The surface that this nanobody covered on its target, an archease domain-containing protein from Acidobacteriota, was made of β-strands and an adjoining helix. It was rich in acidic side chains, with a proline, a histidine and some aromatic rings among them. Every verdict on binding here is a prediction from a modelled interface, with structures and outcomes alike computed rather than measured.

Target sequence: MAARDFEVLEHPADIGFRAFGDTLPELFARSAVAMLSIAGDPLAAEPRGEYPLHVESGDRDALMVDWLSEVLYWFDGKRIAFREFRVNEFCDTAIEAAGLGEPRTERHRSRLIVKAVTYHQLKIEQRDGLWTAEVYLDI

Starting nanobody: QVQLQESGGGLVQPGGSLRLSCAASGFTFPISAMRWYRQAPGEEREFVAFINWYSGRINYADSVKGRFTISRDNGKNTLYLQMNSLKPEDTAVYFCVATDERFNKSWGQGTQVTVSS

Here is the predicted structure of the unmutated complex.
Amino acid sequence: MAARDFEVLEHPADIGFRAFGDTLPELFARSAVAMLSIAGDPLAAEPRGEYPLHVESGDRDALMVDWLSEVLYWFDGKRIAFREFRVNEFCDTAIEAAGLGEPRTERHRSRLIVKAVTYHQLKIEQRDGLWTAEVYLDI
Amino acid sequence: QVQLQESGGGLVQPGGSLRLSCAASGFTFPISAMRWYRQAPGEEREFVAFINWYSGRINYADSVKGRFTISRDNGKNTLYLQMNSLKPEDTAVYFCVATDERFNKSWGQGTQVTVSS
Repeated sequence: MAARDFEVLEHPADIGFRAFGDTLPELFARSAVAMLSIAGDPLAAEPRGEYPLHVESGDRDALMVDWLSEVLYWFDGKRIAFREFRVNEFCDTAIEAAGLGEPRTERHRSRLIVKAVTYHQLKIEQRDGLWTAEVYLDI
Repeated sequence: QVQLQESGGGLVQPGGSLRLSCAASGFTFPISAMRWYRQAPGEEREFVAFINWYSGRINYADSVKGRFTISRDNGKNTLYLQMNSLKPEDTAVYFCVATDERFNKSWGQGTQVTVSS
């Protein structure tokens, strides 16, 4: 029986979510909440204010990545904790939405540091009237 | 009263450059995003460039990527479009568009850019 000198360990670095919506605007809003549930705790945010979110991109896949990246910028950079989102305008290349939330404090603790939203295995599709988005995050 | 004042248009030879400016004033709510559109005679308005006023995230139409640069001066509520390597097909009236935090949209009157030898 040959002894092993070493063993290569595979460590998955990916975390992601699958979100659902009856419409694309709802899917994008729920995708943002899903990402924030990984990064923080949306339920700890009170919807005290509205924050304007605008994204334009070249296609729907790029729009999802840029949308989530814009939300992450507000969460990390502007230090806003979002509870939910109200989409004002939407098409495959643009989303305009109000983020409902408040400035972050100690009670809005980060759960996991999300470094980036990725295109890795990104999938947005509709089956039987239900939209789904599968998104992976770099942590 | 809301005003968007475009300037910097003119006649330029192919391969030349122009810098457009758009000064925004009279807004009740802070500006949250701004855009450039253009319209050639007999054509519909065409998206050119976008900037998110808070994050600075930018998007360009494919036809202008690498040649045009959108930028801003937050202190003056002024939007810019640096247009390099201009081509005859860039000939159009260029419009500035501002969206405030309540999603109200305002359009400028436009400035003519003509690229001709």

Residues are numbered sequentially along each chain, not by an antibody numbering scheme. In the starting model, all three of the binder's complementarity-determining regions (CDRs) met the target. CDR1 lay against the strand running from Pro52 to Glu56. CDR2 bridged that strand and the helix carrying Glu70, Tyr73, Trp74 and Lys78, while CDR3 reached across to the strands bearing Asn88, Glu89 and Glu96. Each round made one mutation in the running best and was judged against it.

Round 1 tried Tyr54→Glu in CDR2, and the predicted annotation was affinity-neutral. The binder's tyrosine had rested against the target's Pro52, Trp74 and Lys78, with its backbone hydrogen-bonded to Tyr73. Glutamate gave up Pro52 but still touched Trp74 and Lys78, made a hydrogen bond to Tyr73, and formed a salt bridge with Lys78. The new charge pair plausibly made up for the missing ring. With no clear gain, the starting design remained the running best.

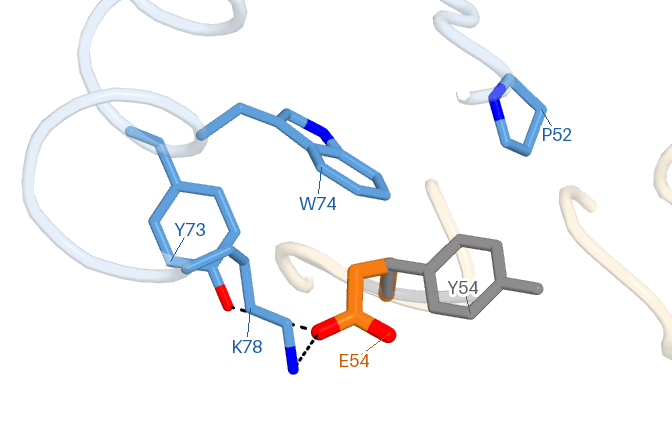
Tyr54→Glu beside the target's Pro52, Tyr73, Trp74 and Lys78, with the old side chain in gray, the new one in orange and target residues in blue. Here and below, any dashes link polar atoms that lie close in one sampled model; the text goes by what most predictions agree on, which may be fewer bonds.

Round 2 tried Tyr54→Phe, and its predicted effect on binding was detrimental. Phenylalanine is tyrosine without the hydroxyl. It kept the contacts with the target's Pro52 and Trp74 and the backbone hydrogen bond to Tyr73, but lost Lys78. Tyrosine and glutamate both offered that lysine an oxygen-bearing tip, which suggests that reaching it mattered more than having a ring. Tyrosine stayed.

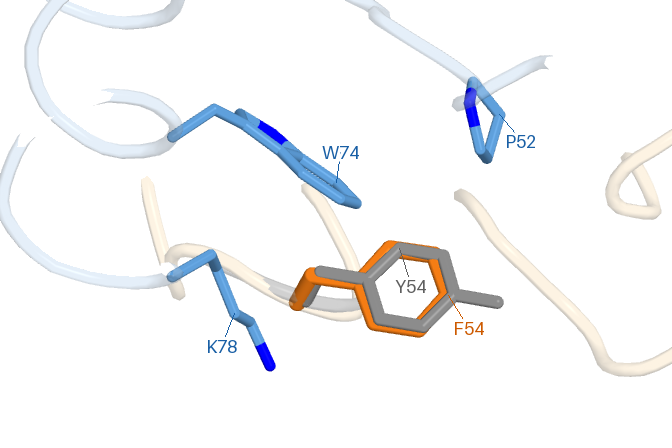
Tyr54→Phe with the target's Pro52, Trp74 and Lys78.

Under Phe103→Asp, the CDR3 mutation of round 3, the interface was predicted to become much weaker. The binder's phenylalanine had nestled among the target's Pro52, His54, Asn88, Glu96, Ala97 and Ala98. The variant could not be placed reliably on the target, so there were no new contacts to read. A likely explanation is that aspartate removed a broad nonpolar surface while bringing a negative charge close to Glu96.

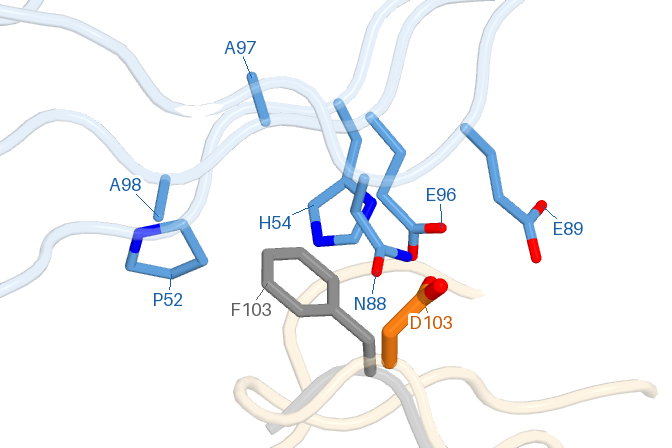
Phe103→Asp laid onto the earlier design's pose, among the target's Pro52, His54, Asn88, Glu89, Glu96, Ala97 and Ala98.

Round 4 made Ala33→Val in CDR1, which was annotated as strongly affinity-reducing in the prediction. The alanine's methyl group had sat against the target's His54, and with valine the modelling settled on no trustworthy arrangement. Valine branches right next to the backbone, so it probably needed more room than the histidine left. Alanine was retained.

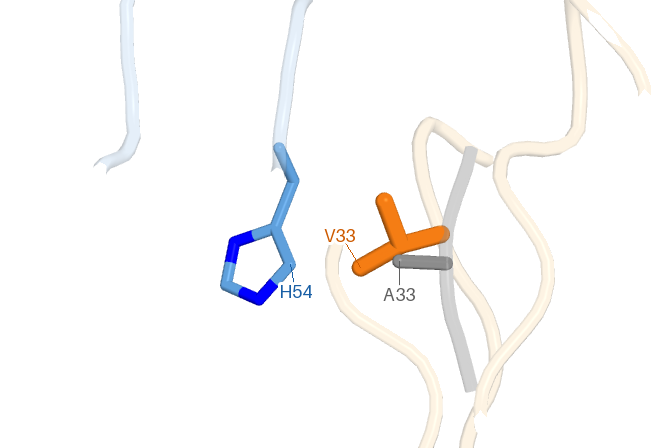
Ala33→Val next to the target's His54.

Round 5 moved one residue along to Ser32→Tyr, and the computed effect on binding was severely detrimental. The binder's serine had touched the target's Pro52 and hydrogen-bonded to His54. No dependable complex emerged with tyrosine. Both side chains carry a hydroxyl, but tyrosine holds it at the far end of a bulky ring, which would be expected to disrupt a short-range hydrogen bond and crowd the strand.

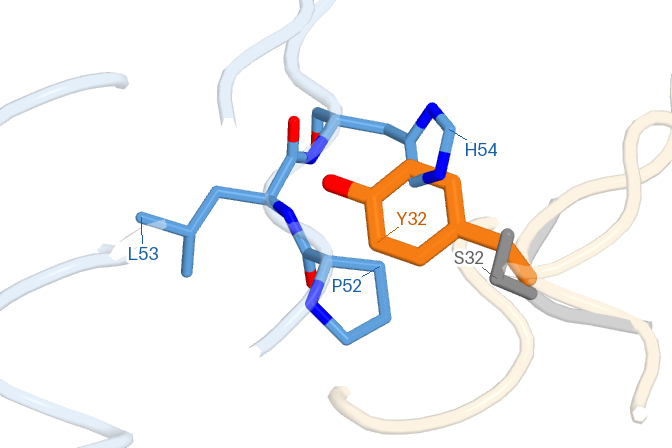
Ser32→Tyr superimposed on the earlier design's pose, with the target's Pro52, Leu53 and His54.

Under Phe103→Gly, in round 6, the modelled interface became far weaker. Glycine left no side chain to fill the space between the target's Pro52, His54 and the stretch from Glu96 to Ala98, and the binder's position became uncertain. Since glycine is uncharged, repulsion alone could not account for both results at this position. The simplest shared explanation is loss of the ring's packing, though glycine may also have loosened the loop.

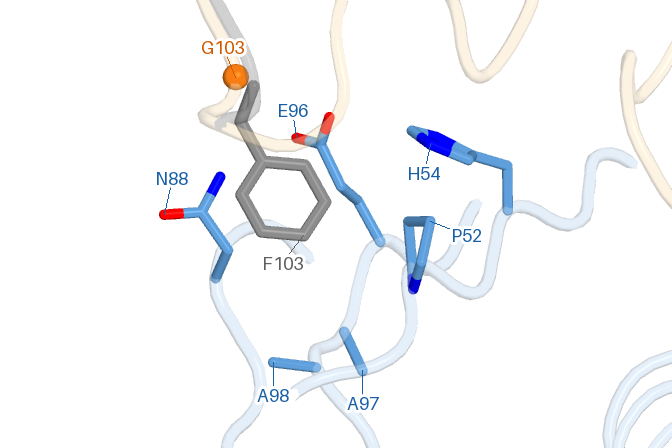
Phe103→Gly placed on the earlier design's pose, with the target's Pro52, His54, Asn88, Glu96, Ala97 and Ala98.

Round 7 tried Asn59→His in CDR2, and the predicted annotation was affinity-enhancing. The binder's asparagine had leaned on the target's Glu56 and Ser57, where the strand runs into a loop. Histidine kept both contacts and added a hydrogen bond to the backbone of Ser57. Its ring combines a flat packing face with nitrogens able to hydrogen-bond, which apparently suited this spot. The His59 design became the running best.

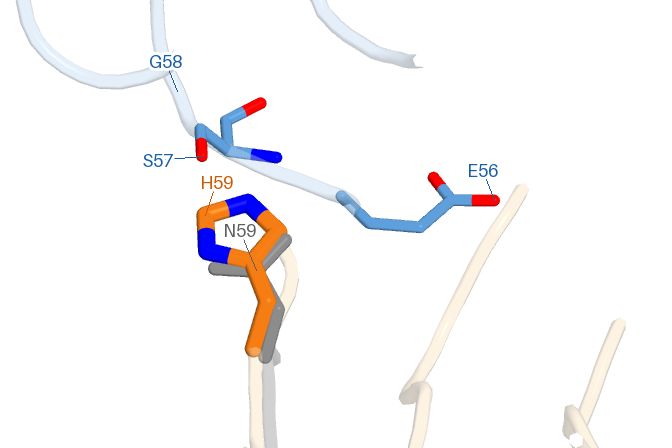
Asn59→His beside the target's Glu56, Ser57 and Gly58.

Round 8 repeated Ala33→Val, now with His59 present, and the predicted effect on binding was sharply detrimental. As before, replacing the alanine that met the target's His54 left no reliable model of the complex. The extra hydrogen bond available in CDR2 did not rescue it, consistent with a local shortage of space.

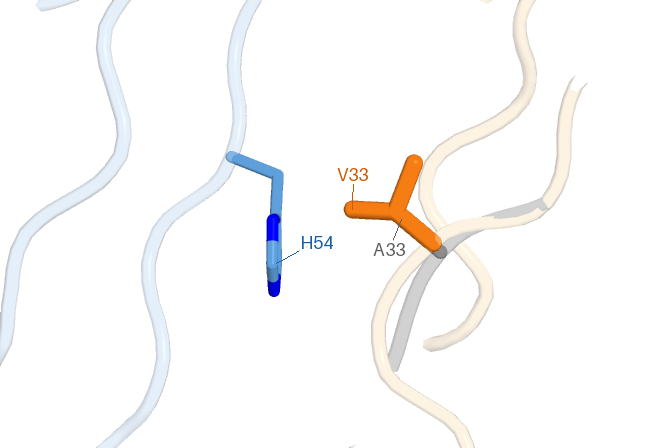
Ala33→Val overlaid on the earlier design's pose, next to the target's His54.

Under Lys105→Arg, tried in CDR3 in round 9, the interface was expected to become weaker. The binder's lysine had formed salt bridges with the target's Glu89 and Glu96, whereas arginine paired only with Glu96. The charge was unchanged, so shape was the likelier cause: lysine's compact amino group may have fitted among these carboxylates more easily than a broad, flat guanidinium group. Lysine was kept.

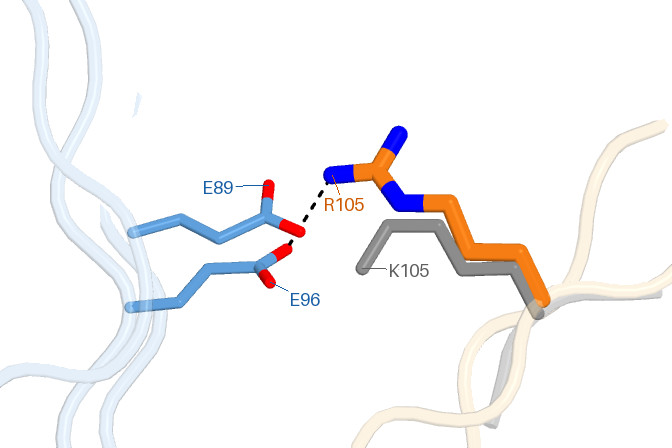
Lys105→Arg with the target's Glu89 and Glu96.

Round 10 tried His59→Ser, which the prediction marked as affinity-reducing. Serine touched the target's Glu56 and hydrogen-bonded to its backbone, but no longer reached Ser57 as histidine had. The binder's framework residue Phe47 also came into contact with Glu56, without making up the difference. Of the side chains tried at position 59, only histidine bonded to the Ser57 backbone, so its advantage may have lain in that reach. It stayed in the running best.

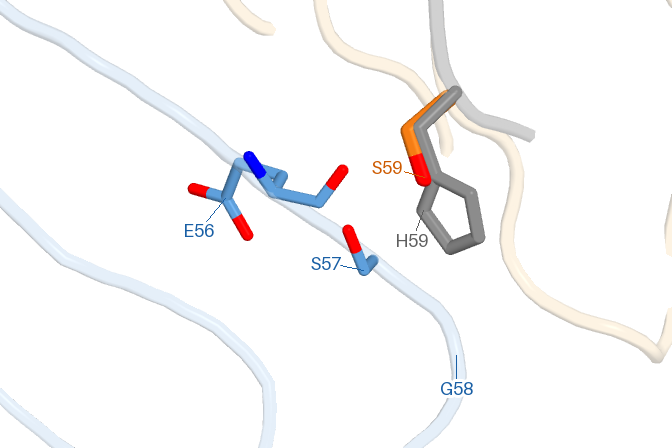
His59→Ser beside the target's Glu56, Ser57 and Gly58.

Round 11 revisited Ser32→Tyr in the His59 design, and the modelled effect on binding was heavily detrimental. The serine that had fitted against the target's Pro52 and His54 again gave way to a large ring, and again no credible placement was found. Like its neighbour Ala33, this binder position seemed to lie too close to the strand to accept the added bulk.

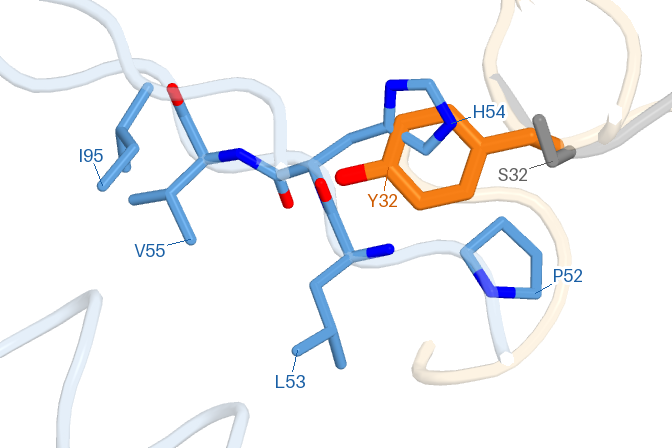
Ser32→Tyr laid onto the earlier design's pose, with the target's Pro52, Leu53, His54, Val55 and Ile95.

Under Glu101→Lys, the CDR3 mutation of round 12, the interface was predicted to become much weaker. The binder's glutamate had merely rested against the target's Pro52, with no salt bridge, and the lysine variant gave no convincing complex. That modest contact does not explain so large a loss. Reversing the charge might have disturbed the shape of CDR3, but this is conjecture. An acidic target surface was no guarantee that another positive charge would help.

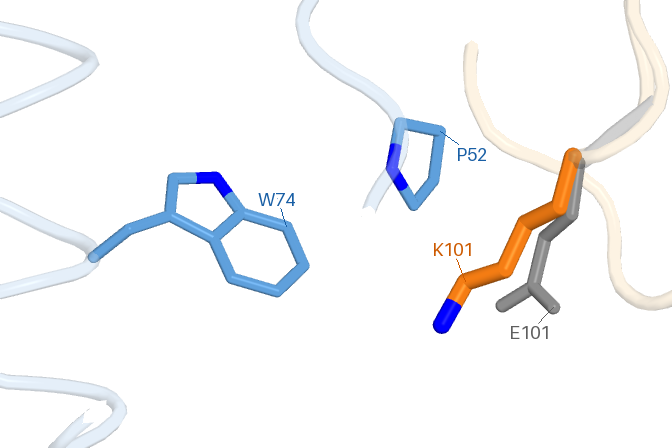
Glu101→Lys set on the earlier design's pose, with the target's Pro52 and Trp74.

Round 13 made Asn52→Val in CDR2, and the computed annotation was strongly affinity-reducing. The binder's asparagine had hydrogen-bonded to both the backbone of the target's His54 and to Glu70, linking strand and helix. Valine is of similar size, but its side chain cannot hydrogen-bond, and the variant could not be positioned with confidence. It probably left those polar target groups covered and without a partner.

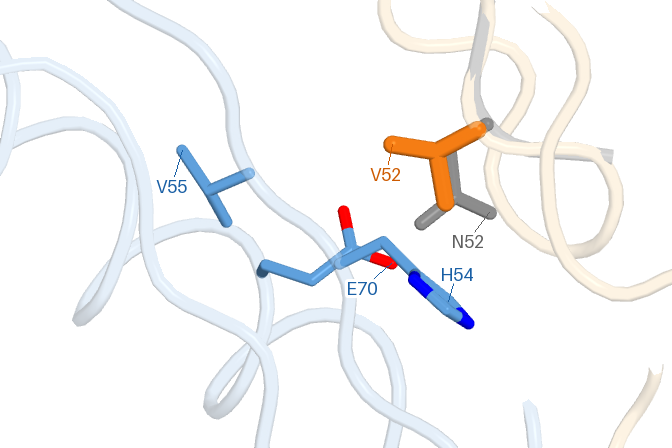
Asn52→Val superimposed on the earlier design's pose, with the target's His54, Val55 and Glu70.

Round 14 tried Trp53→Leu, also in CDR2, and its predicted effect on binding was favorable. Neither tryptophan nor leucine made a lasting contact with the target. Elsewhere, the binder's Phe47 gained a contact with the target's Glu56, while the binder's Arg57 lost its packing against Ser69. These shifts do not clearly explain the gain, especially as the Phe47 contact had also appeared with Ser59. The smaller side chain may have let the loop settle differently. Leu53 joined His59 in the running best.

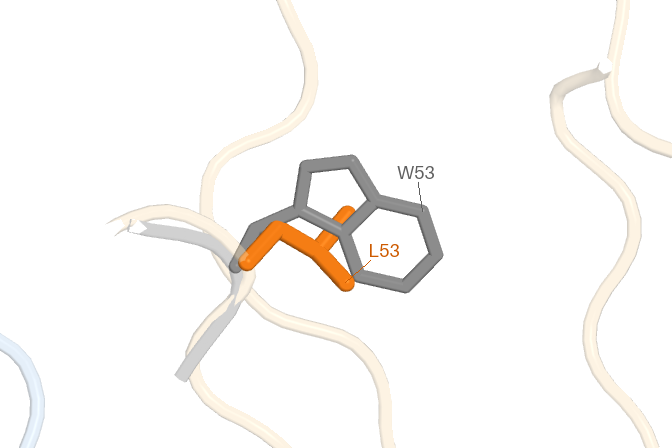
Trp53→Leu, with no target residue near enough to be drawn.

Under Arg57→Tyr, in round 15, the modelled interface became far weaker. This CDR2 arginine had formed a salt bridge with the target's Glu70. Tyrosine instead lay against Val55, Glu56 and Asp66, hydrogen-bonding to the Glu56 backbone and to Ser57 and Asp66. Along with the salt bridge, however, the binder lost the hydrogen bonds from the Tyr54 backbone to the target's Tyr73 and from His59 to the Ser57 backbone. The new contacts appear to have come at the price of the charge pair and the seating of the whole loop, so arginine stayed.

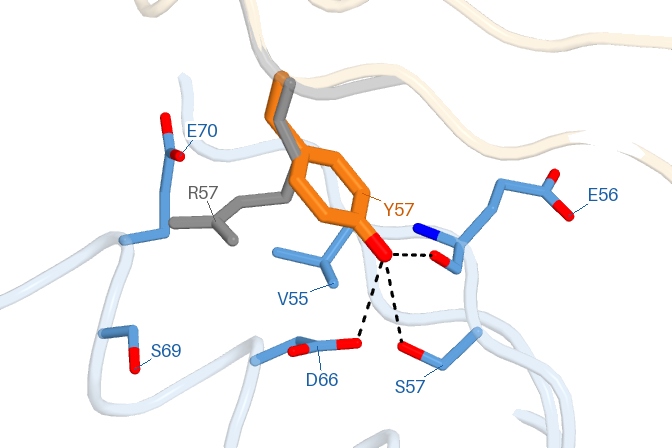
Arg57→Tyr with the target's Val55, Glu56, Ser57, Asp66, Ser69 and Glu70.

The best design overall carried Trp53→Leu + Asn59→His and was predicted to bind far better than the start, with a confidently modelled interface. In that model, the binder's Arg35 formed salt bridges with the target's Glu96 as well as Glu56. Lys105 paired only with Glu96, a reason for caution in blaming the Lys105→Arg result on the loss of Glu89 alone.

Final nanobody: QVQLQESGGGLVQPGGSLRLSCAASGFTFPISAMRWYRQAPGEEREFVAFINLYSGRIHYADSVKGRFTISRDNGKNTLYLQMNSLKPEDTAVYFCVATDERFNKSWGQGTQVTVSS

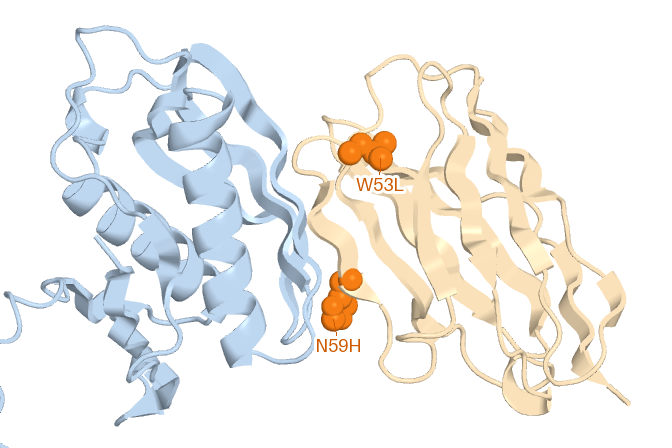
The whole final complex, with the target in pale blue, the binder in pale orange and the side chains that differ from the start as orange spheres.

Taken together, the predictions favor a close fit around the target's Pro52 and His54: small side chains at binder positions 32 and 33, and a large nonpolar ring at 103. Toward the helix, they favor a hydrogen-bonding asparagine at 52, an arginine at 57 to pair with Glu70, and a tyrosine or glutamate at 54 that reaches Lys78. They also prefer histidine at 59 for the Ser57 backbone, lysine at 105 near Glu96 and, for less clear reasons, leucine at 53 and glutamate at 101. Arg35, Phe50, Ser55 and Thr99 contributed contacts but were never varied. The changes to avoid, on these predictions, are adding bulk at 32 or 33, removing the ring at 103, reversing the charge at 101, and replacing the partners of Glu70 at 52 and 57 with nonpolar or aromatic side chains.